Target, a BrnT family toxin from Bradymonadales (possibly one domain of the protein): MDTGYIWDERKYLMVQEKHGVTFAEVVDVMESEVSMYFEDPQGNPGRDMCVGPTKEGRMLQVIISDEDLPLYRIVTAFPASKEWQDEFKH

Starting binder, a 126-residue nanobody, numbered sequentially rather than by an antibody scheme: QVQLQESGGGLVQAGGSLTLSCAVSGLTFYRYAMGWFRQAPGKEREFVAAILPIVDRTYYTDSVKGRFTISRDNAKNTVFLQMNSLKPEDTAVYYCAAVRSYRVGLINLEDLYDYWGQGTQVTVSS

Predicted complex (target, then binder):
Amino acid sequence: MDTGYIWDERKYLMVQEKHGVTFAEVVDVMESEVSMYFEDPQGNPGRDMCVGPTKEGRMLQVIISDEDLPLYRIVTAFPASKEWQDEFKH
Amino acid sequence: QVQLQESGGGLVQAGGSLTLSCAVSGLTFYRYAMGWFRQAPGKEREFVAAILPIVDRTYYTDSVKGRFTISRDNAKNTVFLQMNSLKPEDTAVYYCAAVRSYRVGLINLEDLYDYWGQGTQVTVSS
């Protein structure tokens, strides 16, 4: 089905090269039943953070933006820090 | 000032339908997960349905699946509960609730939710 998400191609390729994170993994995390959603911890207006596992169990932090509604823009994604992995267990 | 105000409750015969609405103010509505809970006399408040703000996902307690539909209209800051095929056991006060930060797997827990409406009575007669 149509995804509700978009990702700038240049940014996606940079993230994929640096972290090995794919678009499919990010969508899996965002749609996972165990994921958590927070306001962006850096305080950027219009952004949220999702923390959760890929289908393979890798924990990601995903930053999304509402600037392109009705599609959510994926701003970036990367492996979750120890701090956020600990918050997830809580 | 955050306000959640339910409406649309009333008396209806078994098999009938009602639509509940919850108007929300004082929040950036489209960023919140919204839920409906209900409380029958002498019972604990129980989860009915929830709708997530970012992913296109809805959740229902088993007893209402196929009969109730939660939806939202972000332009009107309103969440709805369409209740069809109503049964006497659906009789309760229905509450809407809102939460900003959440774990998806716990969306059915009332303790997750930060803001609550005052409730609207639904009475289903046989």

The site centers on a target strand running through Met36, Tyr37, Phe38 and Glu39, flanked by acidic residues including Glu31, Glu33, Asp48 and Asp66. The binder's CDR3 pairs its backbone with target Glu33, Ser35 and Tyr37. CDR2 sets Ile54 against target Tyr37, Asp48 and Tyr72, while Arg31 of CDR1 forms salt bridges to target Asp48 and Asp66.

All structures and effects on binding are computational predictions, not measurements. Each mutant carries one binder mutation and is compared with the reference, the best design up to that point.

The CDR3 mutation p.Ser101Asn is predicted to be advantageous. Asn keeps serine's contact with target Phe38 and adds a hydrogen bond to the backbone of target Glu39, plausibly because its amide reaches farther. Nearby, binder Arg103 gains a salt bridge to target Glu87, and binder Arg100 loses one to target Glu39. This mutant becomes the reference.

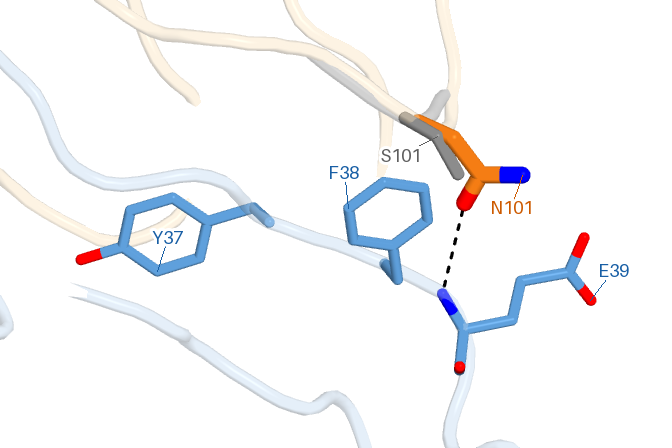
The mutation p.Ser101Asn beside target Tyr37, Phe38 and Glu39, with the old side chain in gray, the new one in orange and target residues in blue. Throughout, dashed lines are the polar contacts of just the one model drawn; the text goes by what most predictions agree on, which may be fewer bonds.

At the next CDR3 position, p.Tyr102Phe is inferior by the score. Both rings lie against target Tyr37, and the backbone hydrogen bond to that residue persists. The salt bridge from binder Arg103 to target Glu87 disappears, but the local contacts do not explain why the hydroxyl matters.

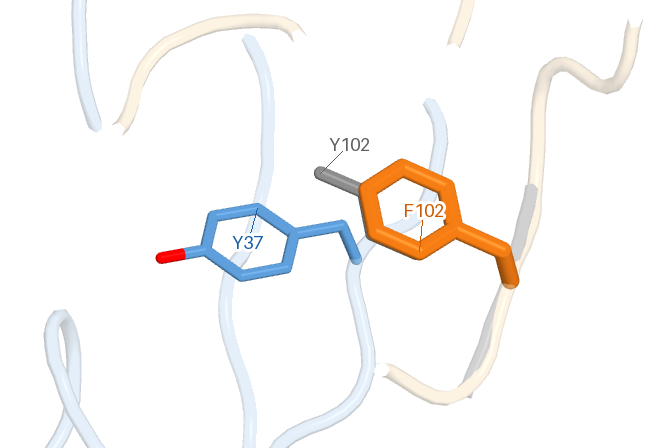
The mutation p.Tyr102Phe beside target Tyr37.

The mutation p.Tyr102Arg is predicted to be severely damaging. The mutant cannot be placed reliably on the target. A flexible, charged chain probably cannot replace the ring's broad contact with target Tyr37, even on an acidic surface.

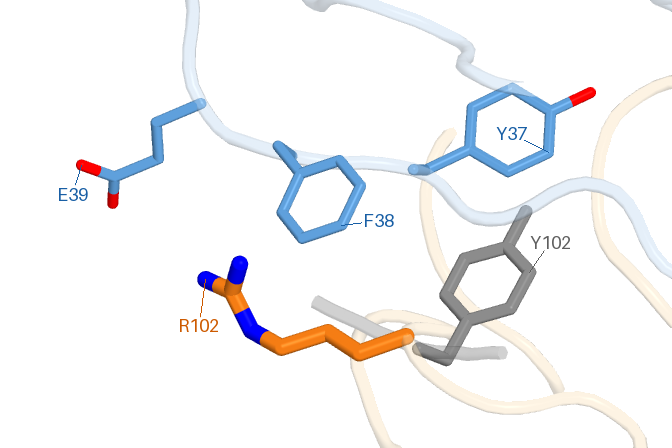
The mutation p.Tyr102Arg with target Tyr37, Phe38 and Glu39.

In CDR2, p.Asp56Glu scores as inferior. Asp rests against target Met1, whereas Glu makes no lasting contact. The charge is unchanged, so the extra length may fit poorly beside the target's N terminus.

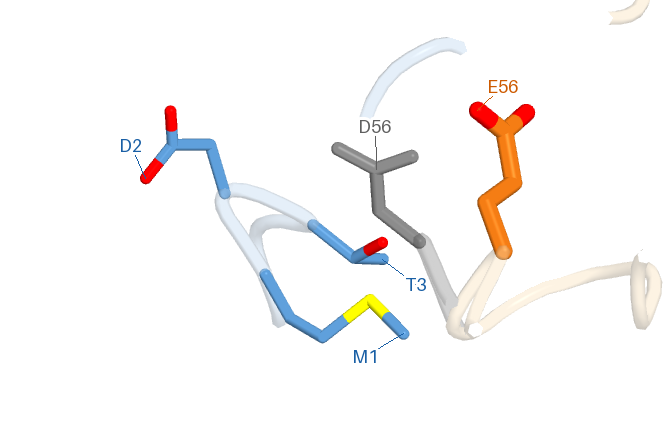
The mutation p.Asp56Glu near target Met1, Asp2 and Thr3.

Also in CDR2, p.Ile54Glu is far inferior by the score. Ile sits among target Tyr37, Asp48, Ile64 and Tyr72, and with Glu no dependable complex emerges. Burying a carboxylate in this largely hydrophobic pocket, next to another carboxylate, is likely to be costly.

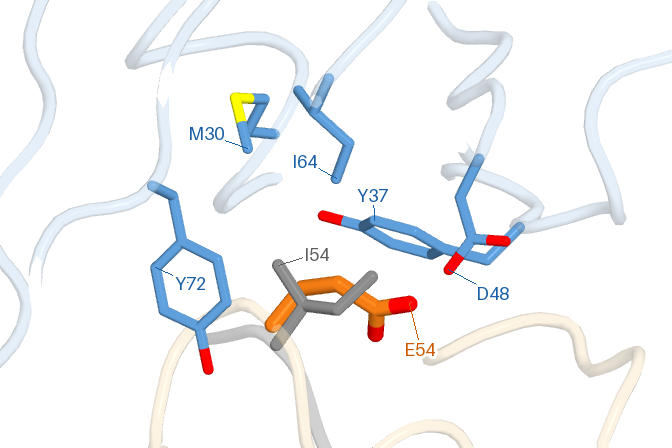
The mutation p.Ile54Glu with target Met30, Tyr37, Asp48, Ile64 and Tyr72.

The CDR3 mutation p.Arg103Tyr is predicted to be tolerated, with no clear gain. Arg contacts target Met36, hydrogen-bonds to the backbone of Glu87 and Phe88, and forms a salt bridge with Glu87. Tyr lies against target Met36 and Phe38 and hydrogen-bonds to Glu87. The positive charge appears dispensable, and the reference keeps Arg.

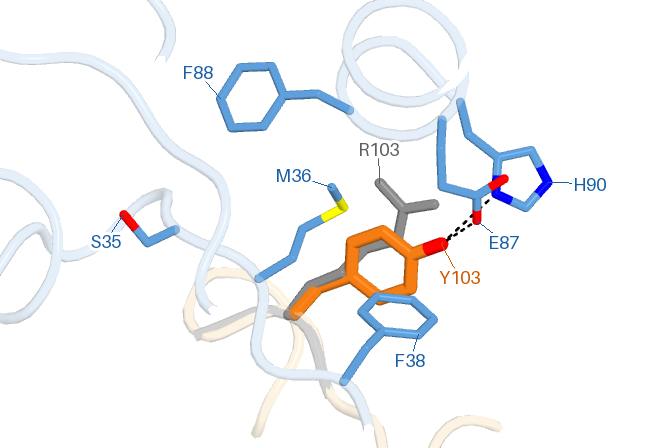
The mutation p.Arg103Tyr among target Ser35, Met36, Phe38, Glu87, Phe88 and His90.

Farther along CDR3, p.Gly105Lys is neutral by the score. Either residue makes a backbone hydrogen bond with target Glu33, which suggests that the main chain does the work here. Binder Arg57 and Tyr59 gain contacts with the same glutamate without net benefit, and Gly is retained.

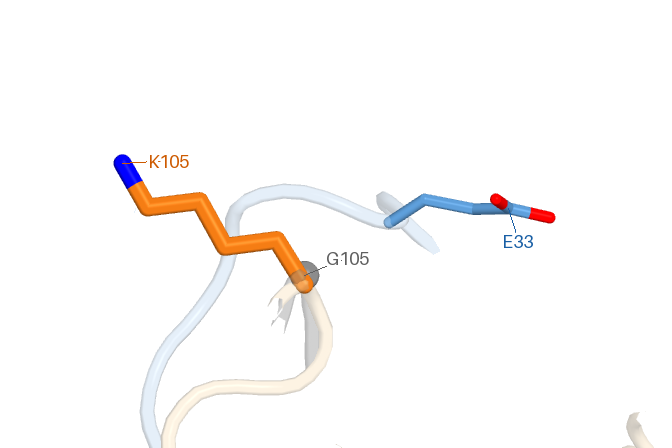
The mutation p.Gly105Lys beside target Glu33.

Its CDR3 neighbor p.Leu106Arg is superior by the score. Leu has no persistent target contact, while Arg hydrogen-bonds to the backbone of the target's C-terminal His90. A long, positive side chain may suit this edge of an acidic site. The mutation joins p.Ser101Asn in the reference.

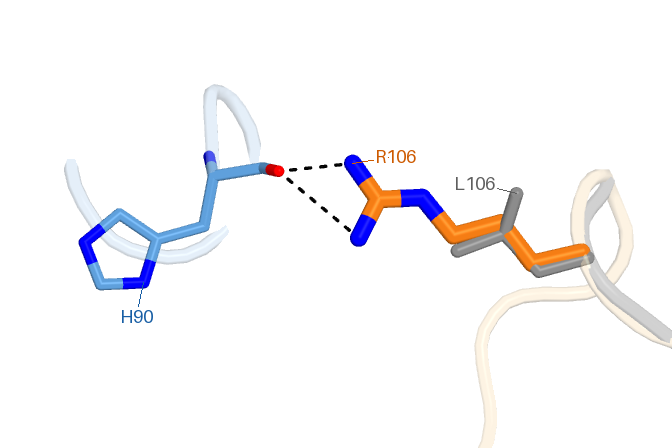
The mutation p.Leu106Arg near target His90.

Back in CDR2, p.Ile54Phe is predicted to be damaging. Phe occupies the pocket of target Tyr37, Asp48, Ile64 and Tyr72, and its backbone hydrogen-bonds to target Tyr5. Binder Pro53 and Asp56 gain contacts, while binder Arg31 loses a hydrogen bond to the backbone of target Gly46. The larger ring may shift the loops, so added contacts need not mean a better fit.

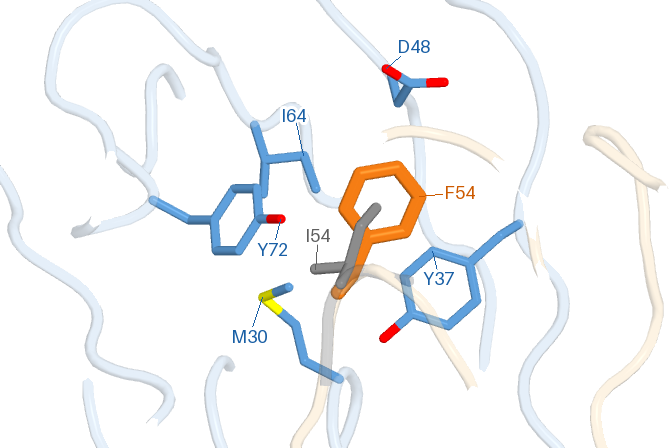
The mutation p.Ile54Phe with target Met30, Tyr37, Asp48, Ile64 and Tyr72.

Late in CDR3, p.Leu112Asp is predicted to be advantageous. Neither residue touches the target consistently, so the contacts offer no explanation, although an effect on loop conformation is possible. The reference now carries this mutation too.

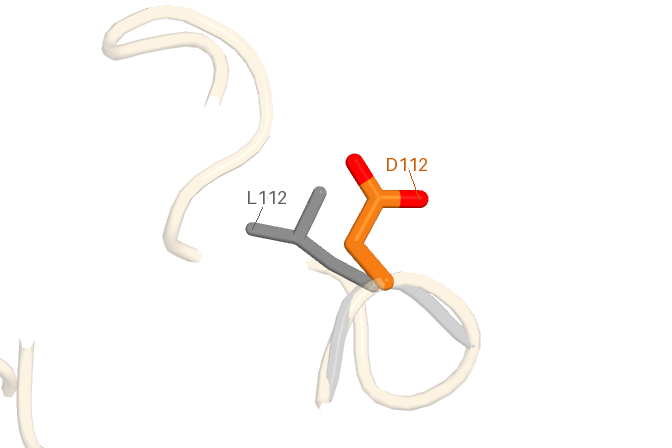
The mutation p.Leu112Asp, with no target residue near enough to be drawn.

In CDR1, p.Tyr30Phe is predicted to be tolerated. Phe still rests on target Asp66 but cannot make tyrosine's hydrogen bond to it, and binder Arg31 loses its salt bridge to target Asp48. The ring seems sufficient, but without an improvement Tyr stays.

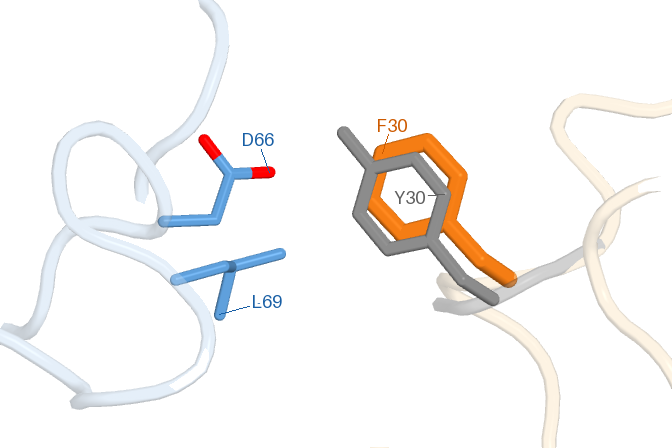
The mutation p.Tyr30Phe beside target Asp66 and Leu69.

The CDR3 mutant p.Val104Asn is inferior by the score. Asn preserves the backbone pairing with target Ser35 and the contact with Glu33, and adds a hydrogen bond to the backbone of target Ser32. However, it gives up valine's packing against target Tyr37, and that nonpolar contact is apparently worth more.

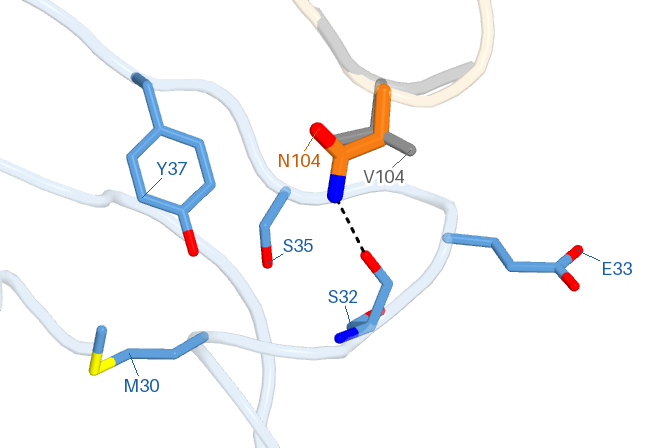
The mutation p.Val104Asn among target Met30, Ser32, Glu33, Ser35 and Tyr37.

With p.Asn101Tyr, the predicted effect is strongly damaging. The ring spreads over target Tyr37, Phe38, Glu39 and Asp48 and hydrogen-bonds to Asp48, but the bond to the Glu39 backbone is lost. In CDR1, binder Tyr30 moves from target Asp66 to Pro70 and Tyr72, and binder Arg31 leaves target Gly46. The bulky residue appears to displace the binder.

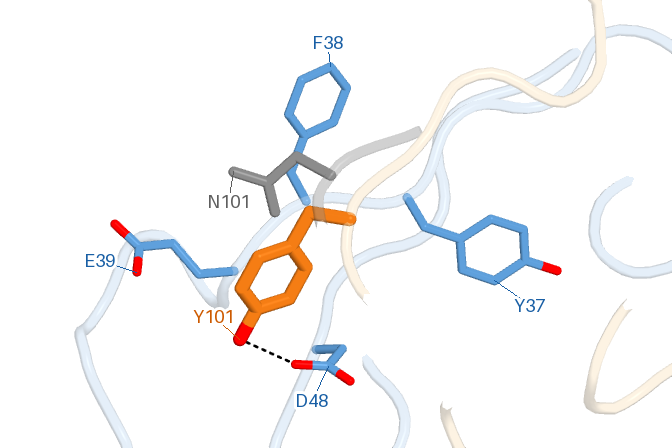
The mutation p.Asn101Tyr with target Tyr37, Phe38, Glu39 and Asp48.

The mutation p.Tyr102Asn scores as far inferior. The packing and backbone pairing with target Tyr37 give way to an uncertain placement of the whole binder. Together with the Arg and Phe mutants, this suggests that an aromatic ring is needed here and that tyrosine's is preferred.

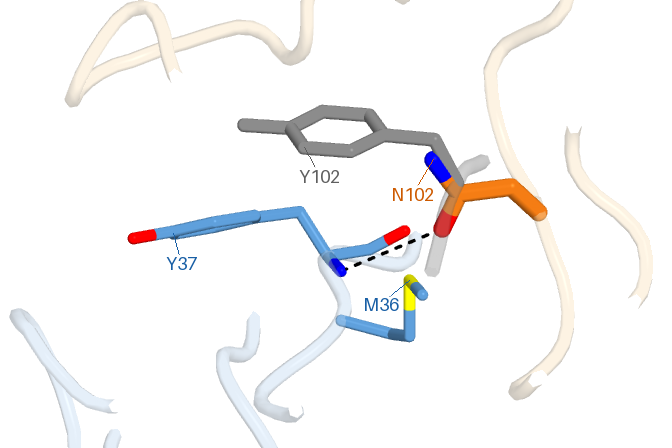
The mutation p.Tyr102Asn beside target Met36 and Tyr37.

For p.Arg103His, the predicted effect is neutral. His keeps the contact with target Met36 but loses those with Glu87 and His90, while binder Val104 gains one with target Ser35. Met36 is the partner common to Arg, Tyr and His, so the salt bridge probably contributes little. The reference is unchanged.

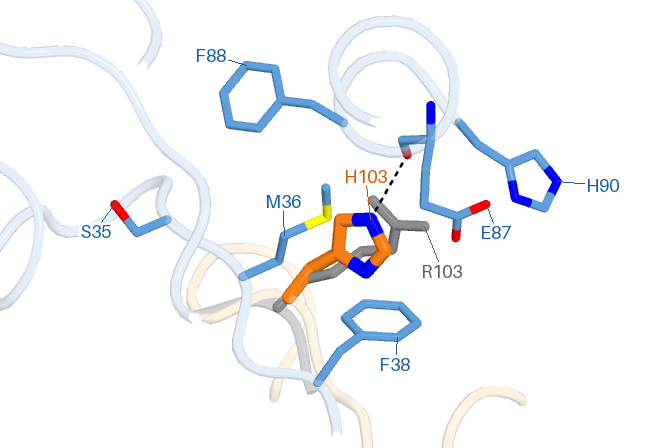
The mutation p.Arg103His among target Ser35, Met36, Phe38, Glu87, Phe88 and His90.

The mutation p.Asn101Met is predicted to be highly damaging, and no reliable binding arrangement is found. Asn touches target Phe38 and hydrogen-bonds to the Glu39 backbone. Methionine's side chain cannot donate that bond and may be too long for the space.

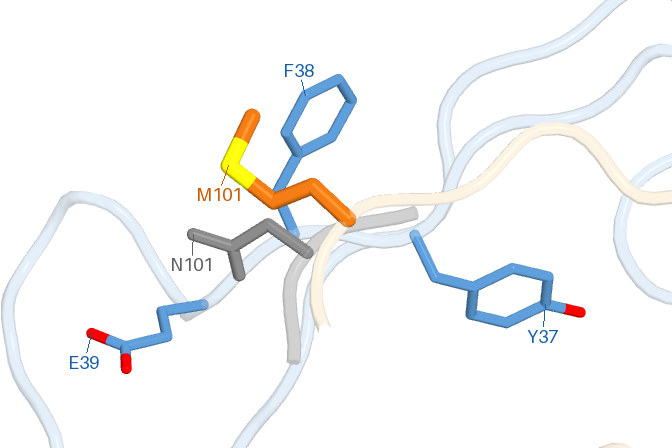
The mutation p.Asn101Met with target Tyr37, Phe38 and Glu39.

At the same position, p.Asn101His is far inferior by the score. His contacts target Phe38 and Glu39 without the hydrogen bond to the backbone, although binder Arg100 regains its salt bridge to Glu39. Polarity alone seems insufficient, and the series points to a compact side chain with a well-placed donor.

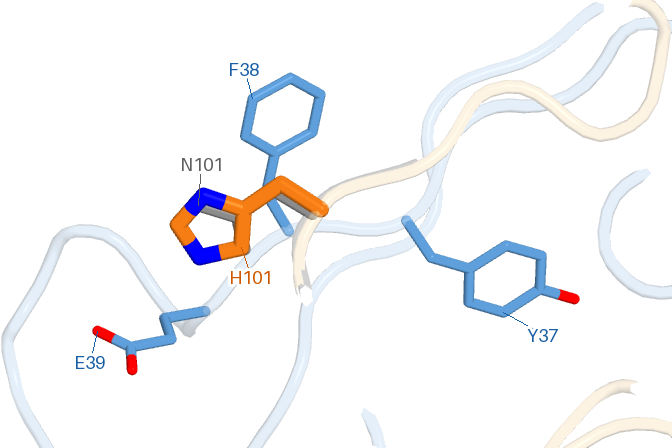
The mutation p.Asn101His with target Tyr37, Phe38 and Glu39.

In the CDR2 contact pocket, p.Ile54Tyr is predicted to be damaging. Tyr touches the same target side chains as Ile and hydrogen-bonds to Asp48, but its backbone no longer bonds to target Thr3. Added contacts from binder Arg100, Asn101 and Val104 do not compensate. As with Phe, a ring seems to fit less well than a branched aliphatic chain.

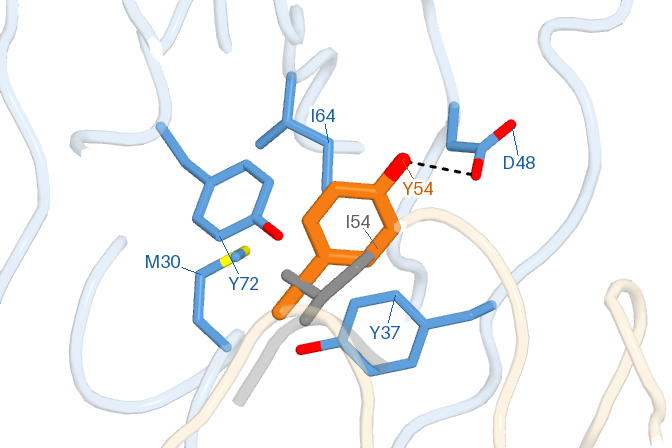
The mutation p.Ile54Tyr with target Met30, Tyr37, Asp48, Ile64 and Tyr72.

The CDR2 mutation p.Arg57Asn is predicted to be tolerated, without improvement. Arg lies along target Glu31 and hydrogen-bonds to its backbone, whereas Asn only grazes target Met1 and Glu31. Binder Val55 and Val104 gain contacts with target Met30 and Ser35, respectively, which may offset the loss. Arg is retained.

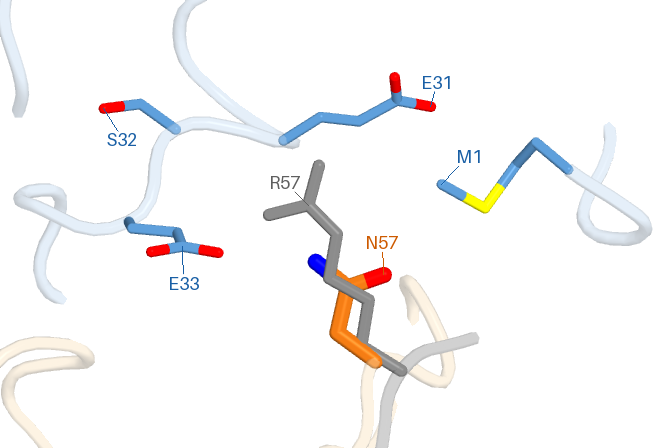
The mutation p.Arg57Asn near target Met1, Glu31, Ser32 and Glu33.

The best design overall is p.Ser101Asn + p.Leu106Arg + p.Leu112Asp. It is far superior to the starting binder by the score, and its interface is predicted with confidence. The contact between binder Arg106 and target His90 is not evident in this final model, so the reason for that mutation's benefit remains uncertain.

Final sequence: QVQLQESGGGLVQAGGSLTLSCAVSGLTFYRYAMGWFRQAPGKEREFVAAILPIVDRTYYTDSVKGRFTISRDNAKNTVFLQMNSLKPEDTAVYYCAAVRNYRVGRINLEDDYDYWGQGTQVTVSS

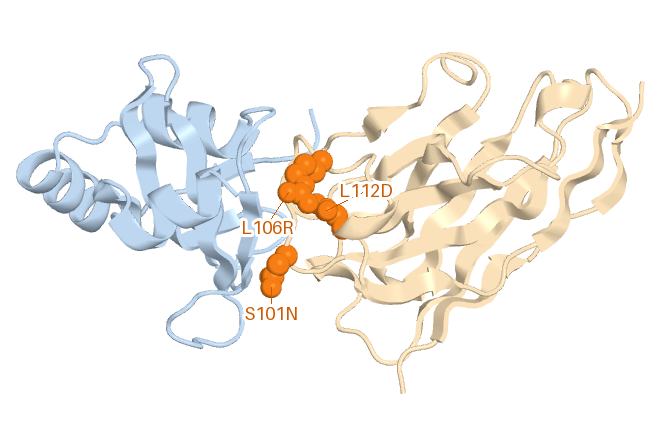
The whole final complex, with the target in pale blue, the binder in pale orange and the side chains that differ from the start as orange spheres.

The predictions favor a binder that pairs its CDR3 backbone with target Glu33, Ser35 and Tyr37 and surrounds Tyr37 with well-fitted side chains. These are a tyrosine at binder position 102, a small hydrophobic residue such as Val at 104, and a branched aliphatic Ile at 54. Position 101 needs a compact polar residue, with Asn best placed to reach the target Glu39 backbone. Away from this core, Arg at 106 and Asp at 112 are preferred to Leu, and Asp at 56 to Glu. Binder Arg31 and Arg100 complement target Asp48, and Arg31 also Asp66, although neither arginine is tested by mutation.

Binder positions 30, 57, 103 and 105 accept the substitutions tried. The changes predicted to weaken binding are bulk at 101, an acid or aromatic ring at 54, a polar amide at 104, and loss of the ring or even the hydroxyl at 102.